Interviewer: The target is a component of a threonine efflux system from Methanopyri: MHHTASEMLAVGAALGVSGGLAPGPLQALIVAETLGNGLRAGLAVAVVPVITDGPLVTAAGLAAARLPGWVLRYLGLAGSAVLAYMGLSLIREADSAEPARSEGAGSSLRRAVVVNLLNPHPYVFWLTVGSSMMGSARSLPEMVAFPVGFFLGIVSTQAGIAVAVHRALSLTPAERVGGARRLSGVLLLGAAAYLAYVSLRDMPS

The starting design is an 82-residue minibinder: DDDDGGDGTPEGKLKKRLKMIYKTLKVLLAAWYKASLAIVEFFSADLEDEDDLEDAKEVAAYIEFMAPVEGEAIDASEAADS

The two are predicted to dock like this:
């Protein structure tokens, strides 16, 4: 089975959508900024992963270029385990109504950058999943396709949340949060299975 | 850097691949820099409050801190002559 650029793009996008749907401090900030400061503020928060995670993509690519294949295999397996744990946790919590909220003052961009830089998930994600996926790429288009897909997925999902909140299409906790959590969990489990397959098949060579 | 490893040896092929990867990552980081500054400028274009403008400058400073050192700061000098 081939890794094509479109397969890498699709996996990246699925992980990006999952990250945008998963409850977290950035998602809480999107809701709070959109309600308090309008759609433009929410969109500013939604795009922040591009700003904060871009250097992490470079670090993941450098790690993939420098690290021996057996290290990338173990990072891929660790990333798969993390994705599976997160996916199962989201599915188990799908029926909880637990909205995350953040109080904010000041510029939406700065707050979002600080919040996301203090969040350990992007560092763990890019160090494990990102470096393994980019290291398993067999061509430069495949290597680039994964992070491009990820940013397309997470920014579009987060912008959609901001628009929905702004138009009073509330993703209220009871019914919509459970569905979003379940979908995010399924996407993470699918990505975990794919990463485990790639890590076991490709890294010995 | 000579292509003495470009004769098809495993070491030469690896060196060529690493060079292409580093070049690609450099281009991606340069694109990231331009995109990130464009995002800051887009969302700060109509800010008038002093605290909001300062917050936007702090984000731009972060982007400058994380940027590669090659050339991005020099493009401002080209604009000064136009």
């Amino acid at each position: 089975m081939h890794h094509t650029a479109s397969e890498m793009l699709a996996v990246g996008a699925a992980l990006g959508v999952s990250g945008g749907l998963a409850p977290g401090p950035l998602q809480a900030l999107i809701v709070a900024e959109t309600l308090g400061n309008g759609l433009r503020a929410g969109l500013a928060v939604a795009v922040v992963p591009v700003i904060t995670d871009g250097p992490l993509v470079t670090a993941a690519g450098l790690a993939a270029a420098r690290l021996p294949g057996w290290v990338l295999r173990y990072l891929g397996l660790a990333g798969s385990a993390v994705l599976a744990y997160m996916g199962l946790s989201l599915i188990r919590e799908a029926d909880s109504a637990e909205p995350a909220r953040s109080e904010g003052a000041g510029s939406s961009l700065r707050r979002a950058v600080v919040v996301n830089l203090l969040n350990p998930h992007p560092y763990v994600f890019w160090l494990t999943v990102g470096s393994s996926m980019m290291g398993s790429a067999r061509s430069l288009p495949e290597m680039v396709a994964f992070p491009v897909g990820f940013f397309l997925g997470i920014v579009s999902t987060q912008a959609g949340i901001a628009v929905a909140v702004h138009r009073a299409l509330s993703l209220t906790p009871a019914e919509r949060v459970g569905g979003a959590r379940r979908l995010s969990g399924v996407l993470l489990l699918g990505a975990a299975a794919y990463l485990a397959y790639v890590s076991l098949r490709d890294m010995p060579s | 850097d000579d292509d003495d490893g470009g004769d098809g040896t495993p070491e030469g092929k690896l060196k060529k691949r690493l060079k292409m990867i580093y070049k690609t990552l450099k281009v991606l980081l340069a694109a990231w820099y331009k995109a990130s500054l464009a995002i800051v400028e887009f969302f700060s274009a109509d800010l008038e409050d002093e605290d909001d403008l300062e917050d936007a400058k702090e984000v731009a400073a972060y982007i400058e801190f994380m940027a590669p050192v090659e050339g991005e700061a020099i493009d401002a000098s080209e604009a000064a002559d136009s």

Where do they meet?

Designer: The binder lays two helices against a largely hydrophobic, helical surface that includes the target's Ile51, Pro55, Leu62 and Leu140, along with its charged Arg40, Arg66 and Arg110. Every structure here is a computed model, and every binding outcome a prediction rather than a measurement.

Interviewer: With the starting design as our reference, does predicted binding rise after Pro10→Glu?

Designer: No, it stays flat. Neither side chain at this first-helix position makes steady contact with the target.

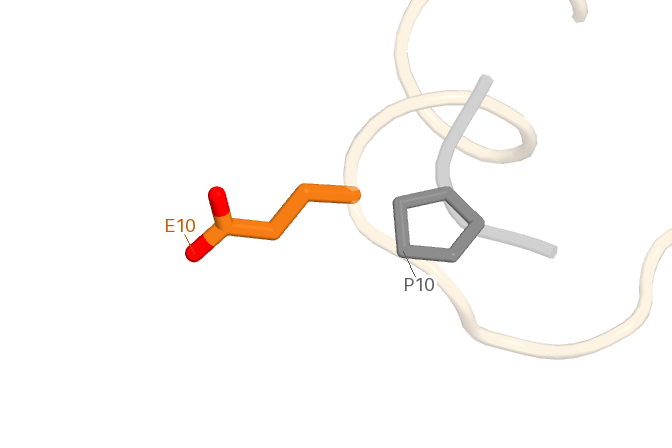
Pro10→Glu, with no target residue near enough to draw; close-ups show old side chains in gray, new ones in orange and target residues in blue. The close-ups each come from a single predicted structure, whose polar contacts are dashed; only those that persist from model to model count as bonds in the text.

Interviewer: True or false: Arg17→Tyr with Leu47→Asp is predicted to favor binding.

Designer: False; it is strongly disfavored. In the first helix, Arg17 hydrogen-bonds to the backbone of the target's Ala137, while the binder's loop residue Leu47 has no lasting contact. The mutant cannot be placed reliably on the target, so its contacts are unknown, and either mutation could be responsible.

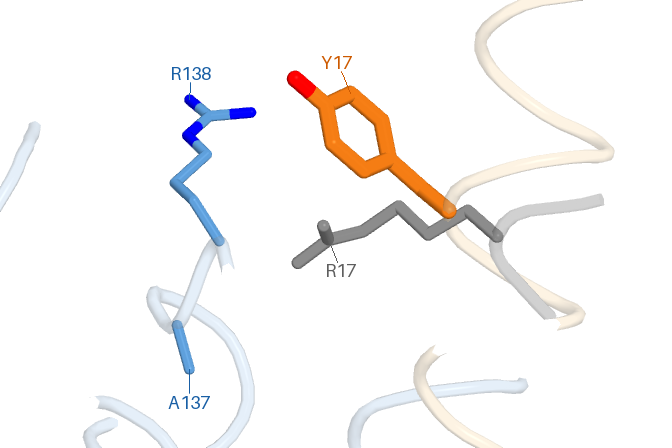
Arg17→Tyr beside the target's Ala137 and Arg138.

Interviewer: Does Ser36→Ala leave modeled affinity intact?

Designer: It actually increases greatly, and this mutant becomes the reference. Ser36, in the first helix, grazes the target's Val50 and Ile51; alanine grazes only Ile51. Elsewhere, the binder's Tyr22 gains contact with Ala65, and its Glu70 with Pro55 and Thr58. Alanine probably steadies the helix and suits these greasy neighbors better than a hydroxyl does.

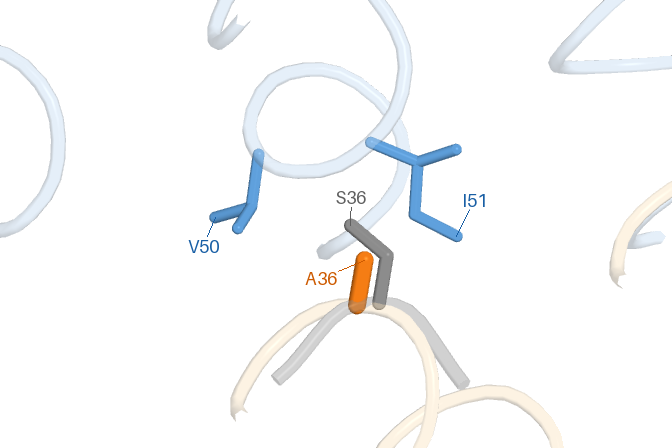
Ser36→Ala near the target's Val50 and Ile51.

Interviewer: Say we introduce Leu25→Asp and Ala36→Gly. Predicted gain, loss or no real change?

Designer: A large loss. Leu25, in the first helix, nestles against the target's Gly61, Leu62 and Met143, whereas aspartate meets Thr58 instead. Gly36 still brushes Ile51, and surrounding contacts shuffle. A charge in a hydrophobic patch and a helix-loosening glycine could both hurt.

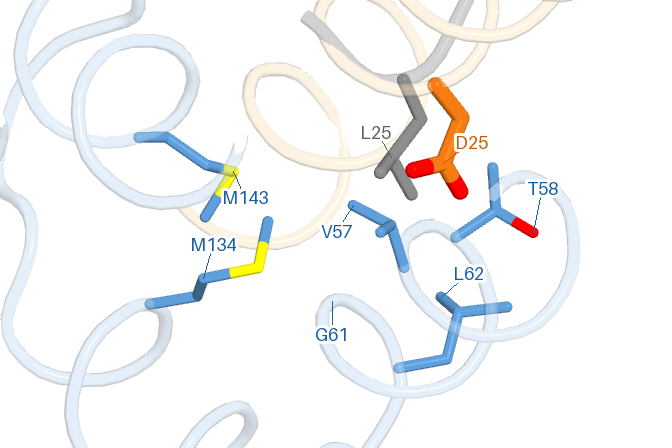
Leu25→Asp among the target's Val57, Thr58, Gly61, Leu62, Met134 and Met143.

Interviewer: Would one expect Asp51→His with Asp55→His to bind less well than the reference?

Designer: Yes, far weaker binding is expected, and no dependable complex emerges. Both lie in the second helix. Asp51 makes no steady contact, but Asp55 touches the target's Ser107 and forms a salt bridge with its Arg110. Replacing two acids with bulkier rings may suit that basic neighborhood poorly.

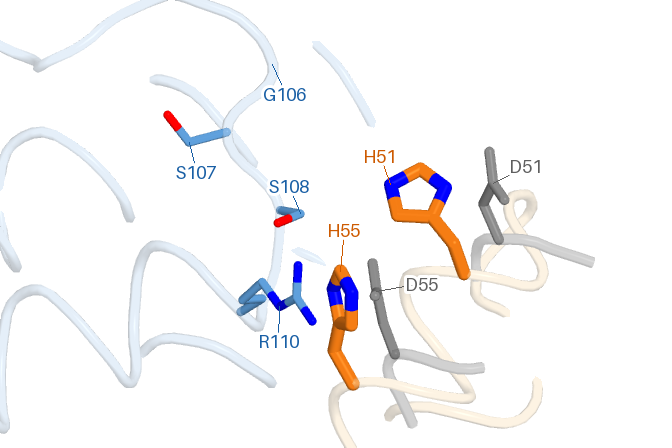
Asp55→His and Asp51→His by the target's Gly106, Ser107, Ser108 and Arg110.

Interviewer: Does predicted binding rise after Glu58→Pro and Glu70→Asp?

Designer: No, it falls sharply, and the binder's placement becomes uncertain. In the reference, Glu58 pairs with the target's Arg110, and Glu70 rests on its Pro55 and Thr58. Proline may disrupt the second helix, and aspartate has less reach than glutamate, but their effects cannot be separated.

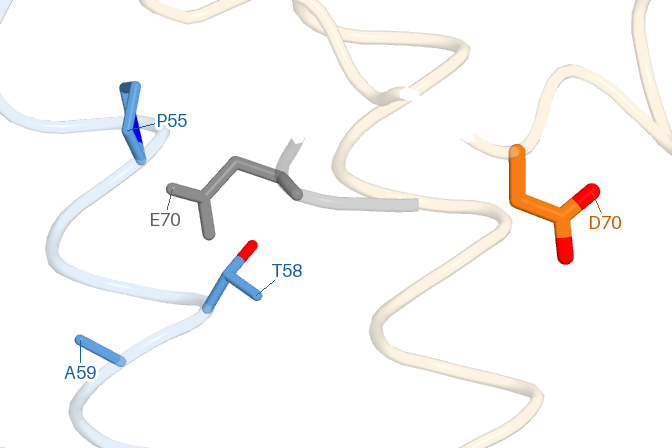
Glu70→Asp, overlaid on the reference pose, with the target's Pro55, Thr58 and Ala59.

Interviewer: True or false: Arg17→Leu with Ala36→Ser is predicted to favor binding.

Designer: False; it is heavily disfavored. Arg17 only skims the target's Arg138 in this reference, and leucine holds no contact. Ser36 again grazes Val50 and Ile51, while the binder's Leu18, Met20 and Ile21 each lose a contact. Undoing the helpful alanine plausibly explains much of this, though leucine may contribute.

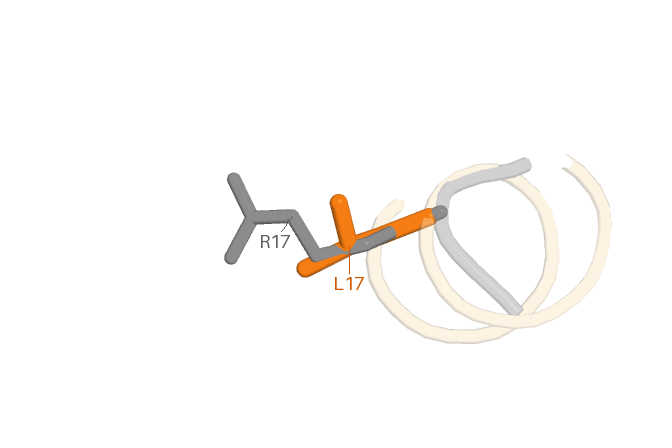
Arg17→Leu, with the old binder overlaid on the new pose and no target residue near enough to draw.

Interviewer: Do Lys23→Arg and Ala73→Glu leave modeled affinity intact?

Designer: No, it drops steeply. Lys23, in the first helix, leans on the target's Leu140, and Ala73, in the second, brushes its Leu62. Neither replacement keeps its contact, and the binder's Glu70 and Ile74 both lose Thr58. Perhaps a new charge near Leu62 pushes that end of the second helix away.

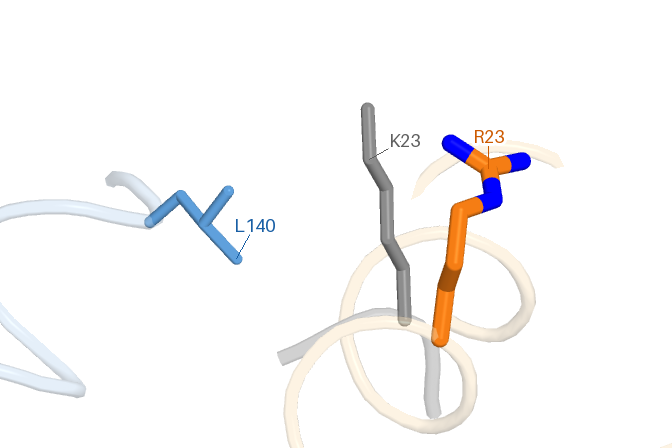
Lys23→Arg beside the target's Leu140.

Interviewer: Say we introduce Phe42→Tyr and Glu70→Met. Predicted gain, loss or no real change?

Designer: A gain, so both carry forward into the new reference. Late in the first helix, Tyr42 keeps the backbone hydrogen bond to the target's Arg40 and also lies against that residue. Met70 covers Pro55 and Thr58 as glutamate did, but without a charge, which probably suits that surface. The binder's Ala36 also settles onto Ile51. Neither mutation can take sole credit.

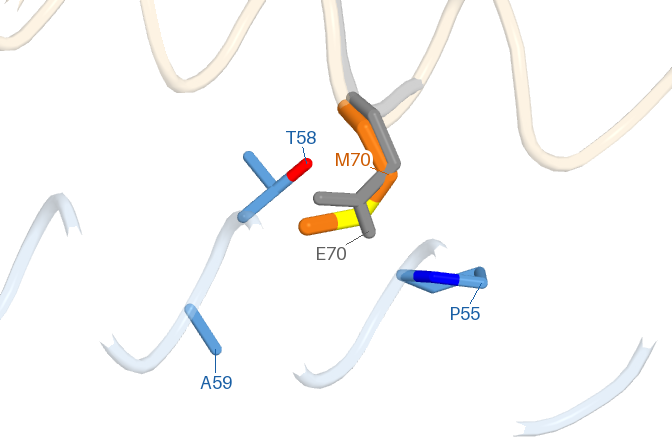
Glu70→Met with the target's Pro55, Thr58 and Ala59.

Interviewer: Would one expect Ala73→Phe to bind less well?

Designer: No, comparable binding is expected, and the reference stands. Like alanine, the ring only skims the target's Leu62, so its bulk seems to go unused. A salt bridge between the binder's Asp55 and Arg110 appears without evident benefit.

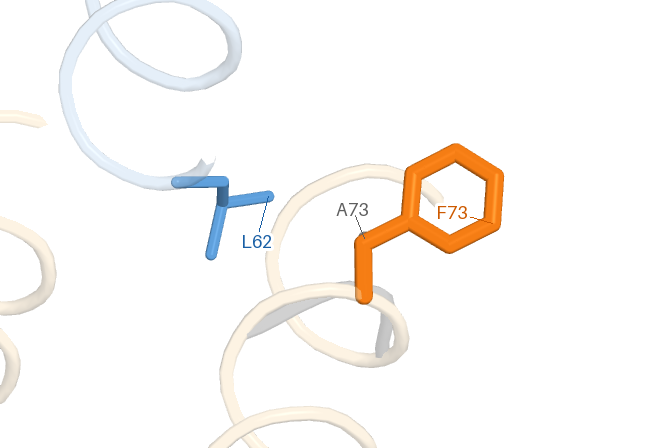
Ala73→Phe near the target's Leu62.

Interviewer: Does predicted binding rise after Tyr62→Phe?

Designer: No, it stays level. Either ring sits against the target's Ile51 and Leu117 from the second helix, suggesting that the hydroxyl adds little.

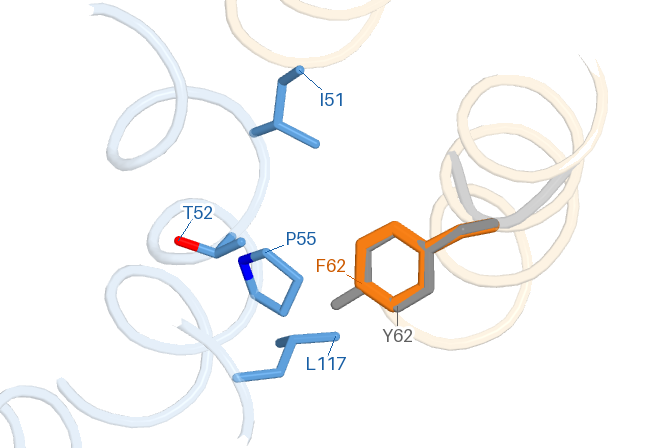
Tyr62→Phe among the target's Ile51, Thr52, Pro55 and Leu117.

Interviewer: True or false: Asp46→Tyr with Val59→Tyr is predicted to favor binding.

Designer: False; it is disfavored. In the binder's loop, Tyr46 still touches the target's Arg40 but forfeits aspartate's salt bridge. Val59, in the second helix, fits among Ile51, Leu109, Arg110 and Val113; tyrosine loses Arg110 and hydrogen-bonds to the backbone of Leu109. Meanwhile the binder's Trp32, Ala36 and Ile39 lose contacts with Ile51. Crowding by the ring, the lost bridge or both may be to blame.

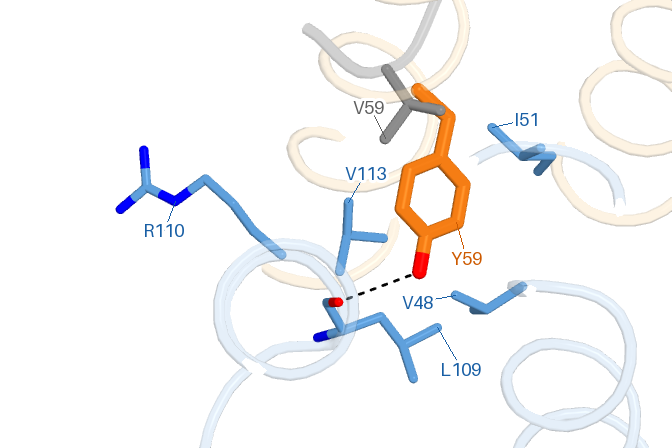
Val59→Tyr among the target's Val48, Ile51, Leu109, Arg110 and Val113.

Interviewer: Does Glu58→Gln leave modeled affinity intact?

Designer: Yes, it is intact. Glutamine stays against the target's Arg110 and replaces the salt bridge with a hydrogen bond, so a neutral polar partner apparently suffices.

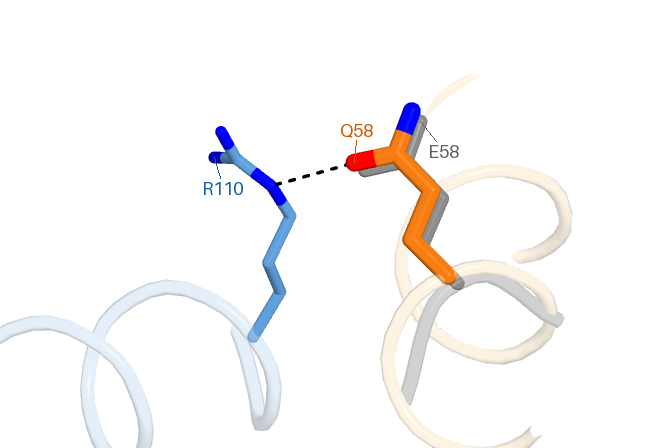
Glu58→Gln beside the target's Arg110.

Interviewer: Say we introduce Asp55→Asn and Glu58→Asp. Predicted gain, loss or no real change?

Designer: No real change. Asn55 gives up a hydrogen bond to the target's Ser108 but stays against Arg110, and the shorter Asp58 preserves the salt bridge. This polar patch seems to tolerate conservative swaps.

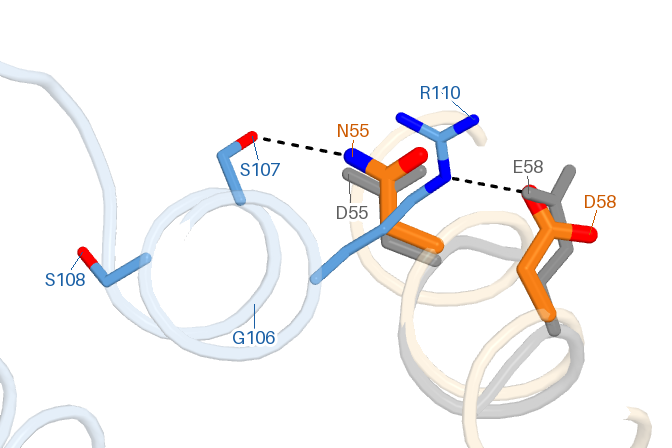
Asp55→Asn and Glu58→Asp by the target's Gly106, Ser107, Ser108 and Arg110.

Interviewer: Would one expect Ile63→Tyr to bind less well?

Designer: No, similar binding is expected. Ile63, in the second helix, presses on the target's Ile51, which tyrosine only brushes. The binder's Ala36 loses Ile51 too, but its Tyr62 gains a hydrogen bond to the backbone of Thr52, perhaps compensating.

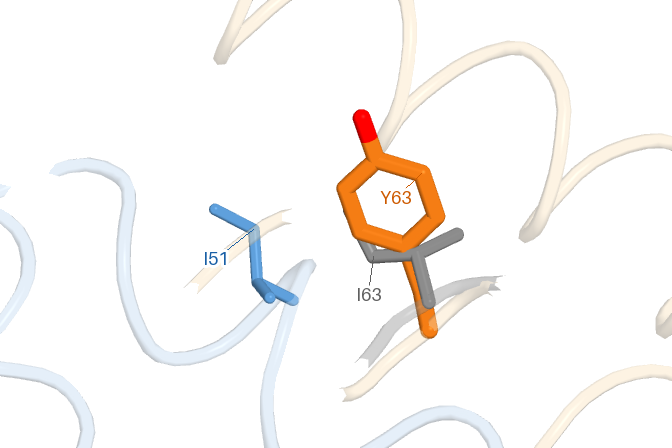
Ile63→Tyr near the target's Ile51.

Interviewer: Does predicted binding rise after Ile39→Leu?

Designer: No, it holds steady. From the first helix, leucine keeps the target's Val47 and Val50 while losing Ile51, which other binder residues may cover well enough.

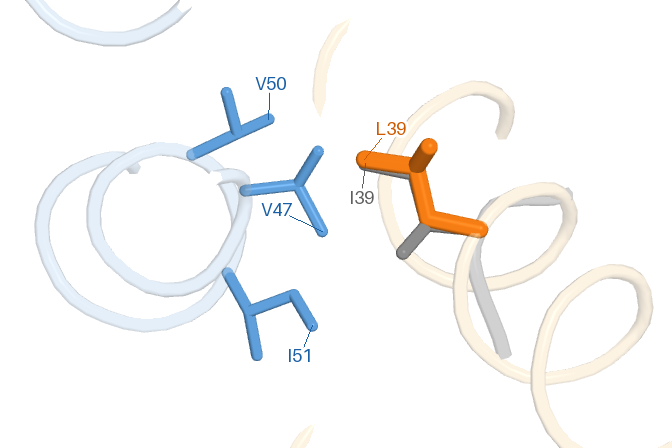
Ile39→Leu with the target's Val47, Val50 and Ile51.

Interviewer: Which design is best overall?

Designer: The one carrying Ser36→Ala, Phe42→Tyr and Glu70→Met. It has a confidently modeled interface and is predicted to bind far better than the start: DDDDGGDGTPEGKLKKRLKMIYKTLKVLLAAWYKAALAIVEYFSADLEDEDDLEDAKEVAAYIEFMAPVMGEAIDASEAADS

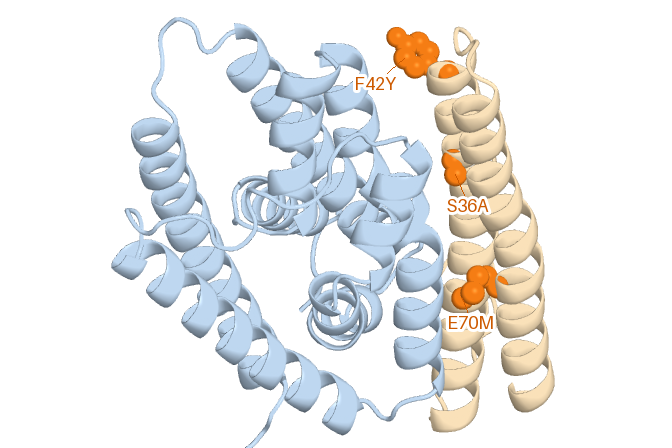
The final complex, with the target in pale blue, the binder in pale orange and side chains that differ from the start as orange spheres.

Interviewer: What does this target want from a binder?

Designer: The predictions favor broad hydrophobic coverage from intact helices. The binder's Ile21, Leu25 and Leu28 cover the stretch around the target's Ala65, Leu62 and Val144. Its Trp32 lies on Gly54 and Pro55 and hydrogen-bonds to the backbone of Val50 and Ile51, while its Phe43 covers Leu43 and Val47. Around the target's Ile51, the models favor alanine at binder position 36 and accommodate a compact valine at 59, isoleucine or leucine at 39, and either ring at 62. Tyrosine at 42 and methionine at 70 are favored as a pair.

The target's arginines take polar partners: the binder's Asp46 for Arg40, Asp81 for Arg66, and acids or amides at 55 and 58 for Arg110, with one acid retained in each tolerated mutant.

The predictions argue against serine at 36. More tentatively, since these came in pairs, they discourage glycine or proline within the helices, acids at 25 or 73, histidines at 51 and 55, tyrosines at 46 and 59, and replacing Arg17 or Lys23.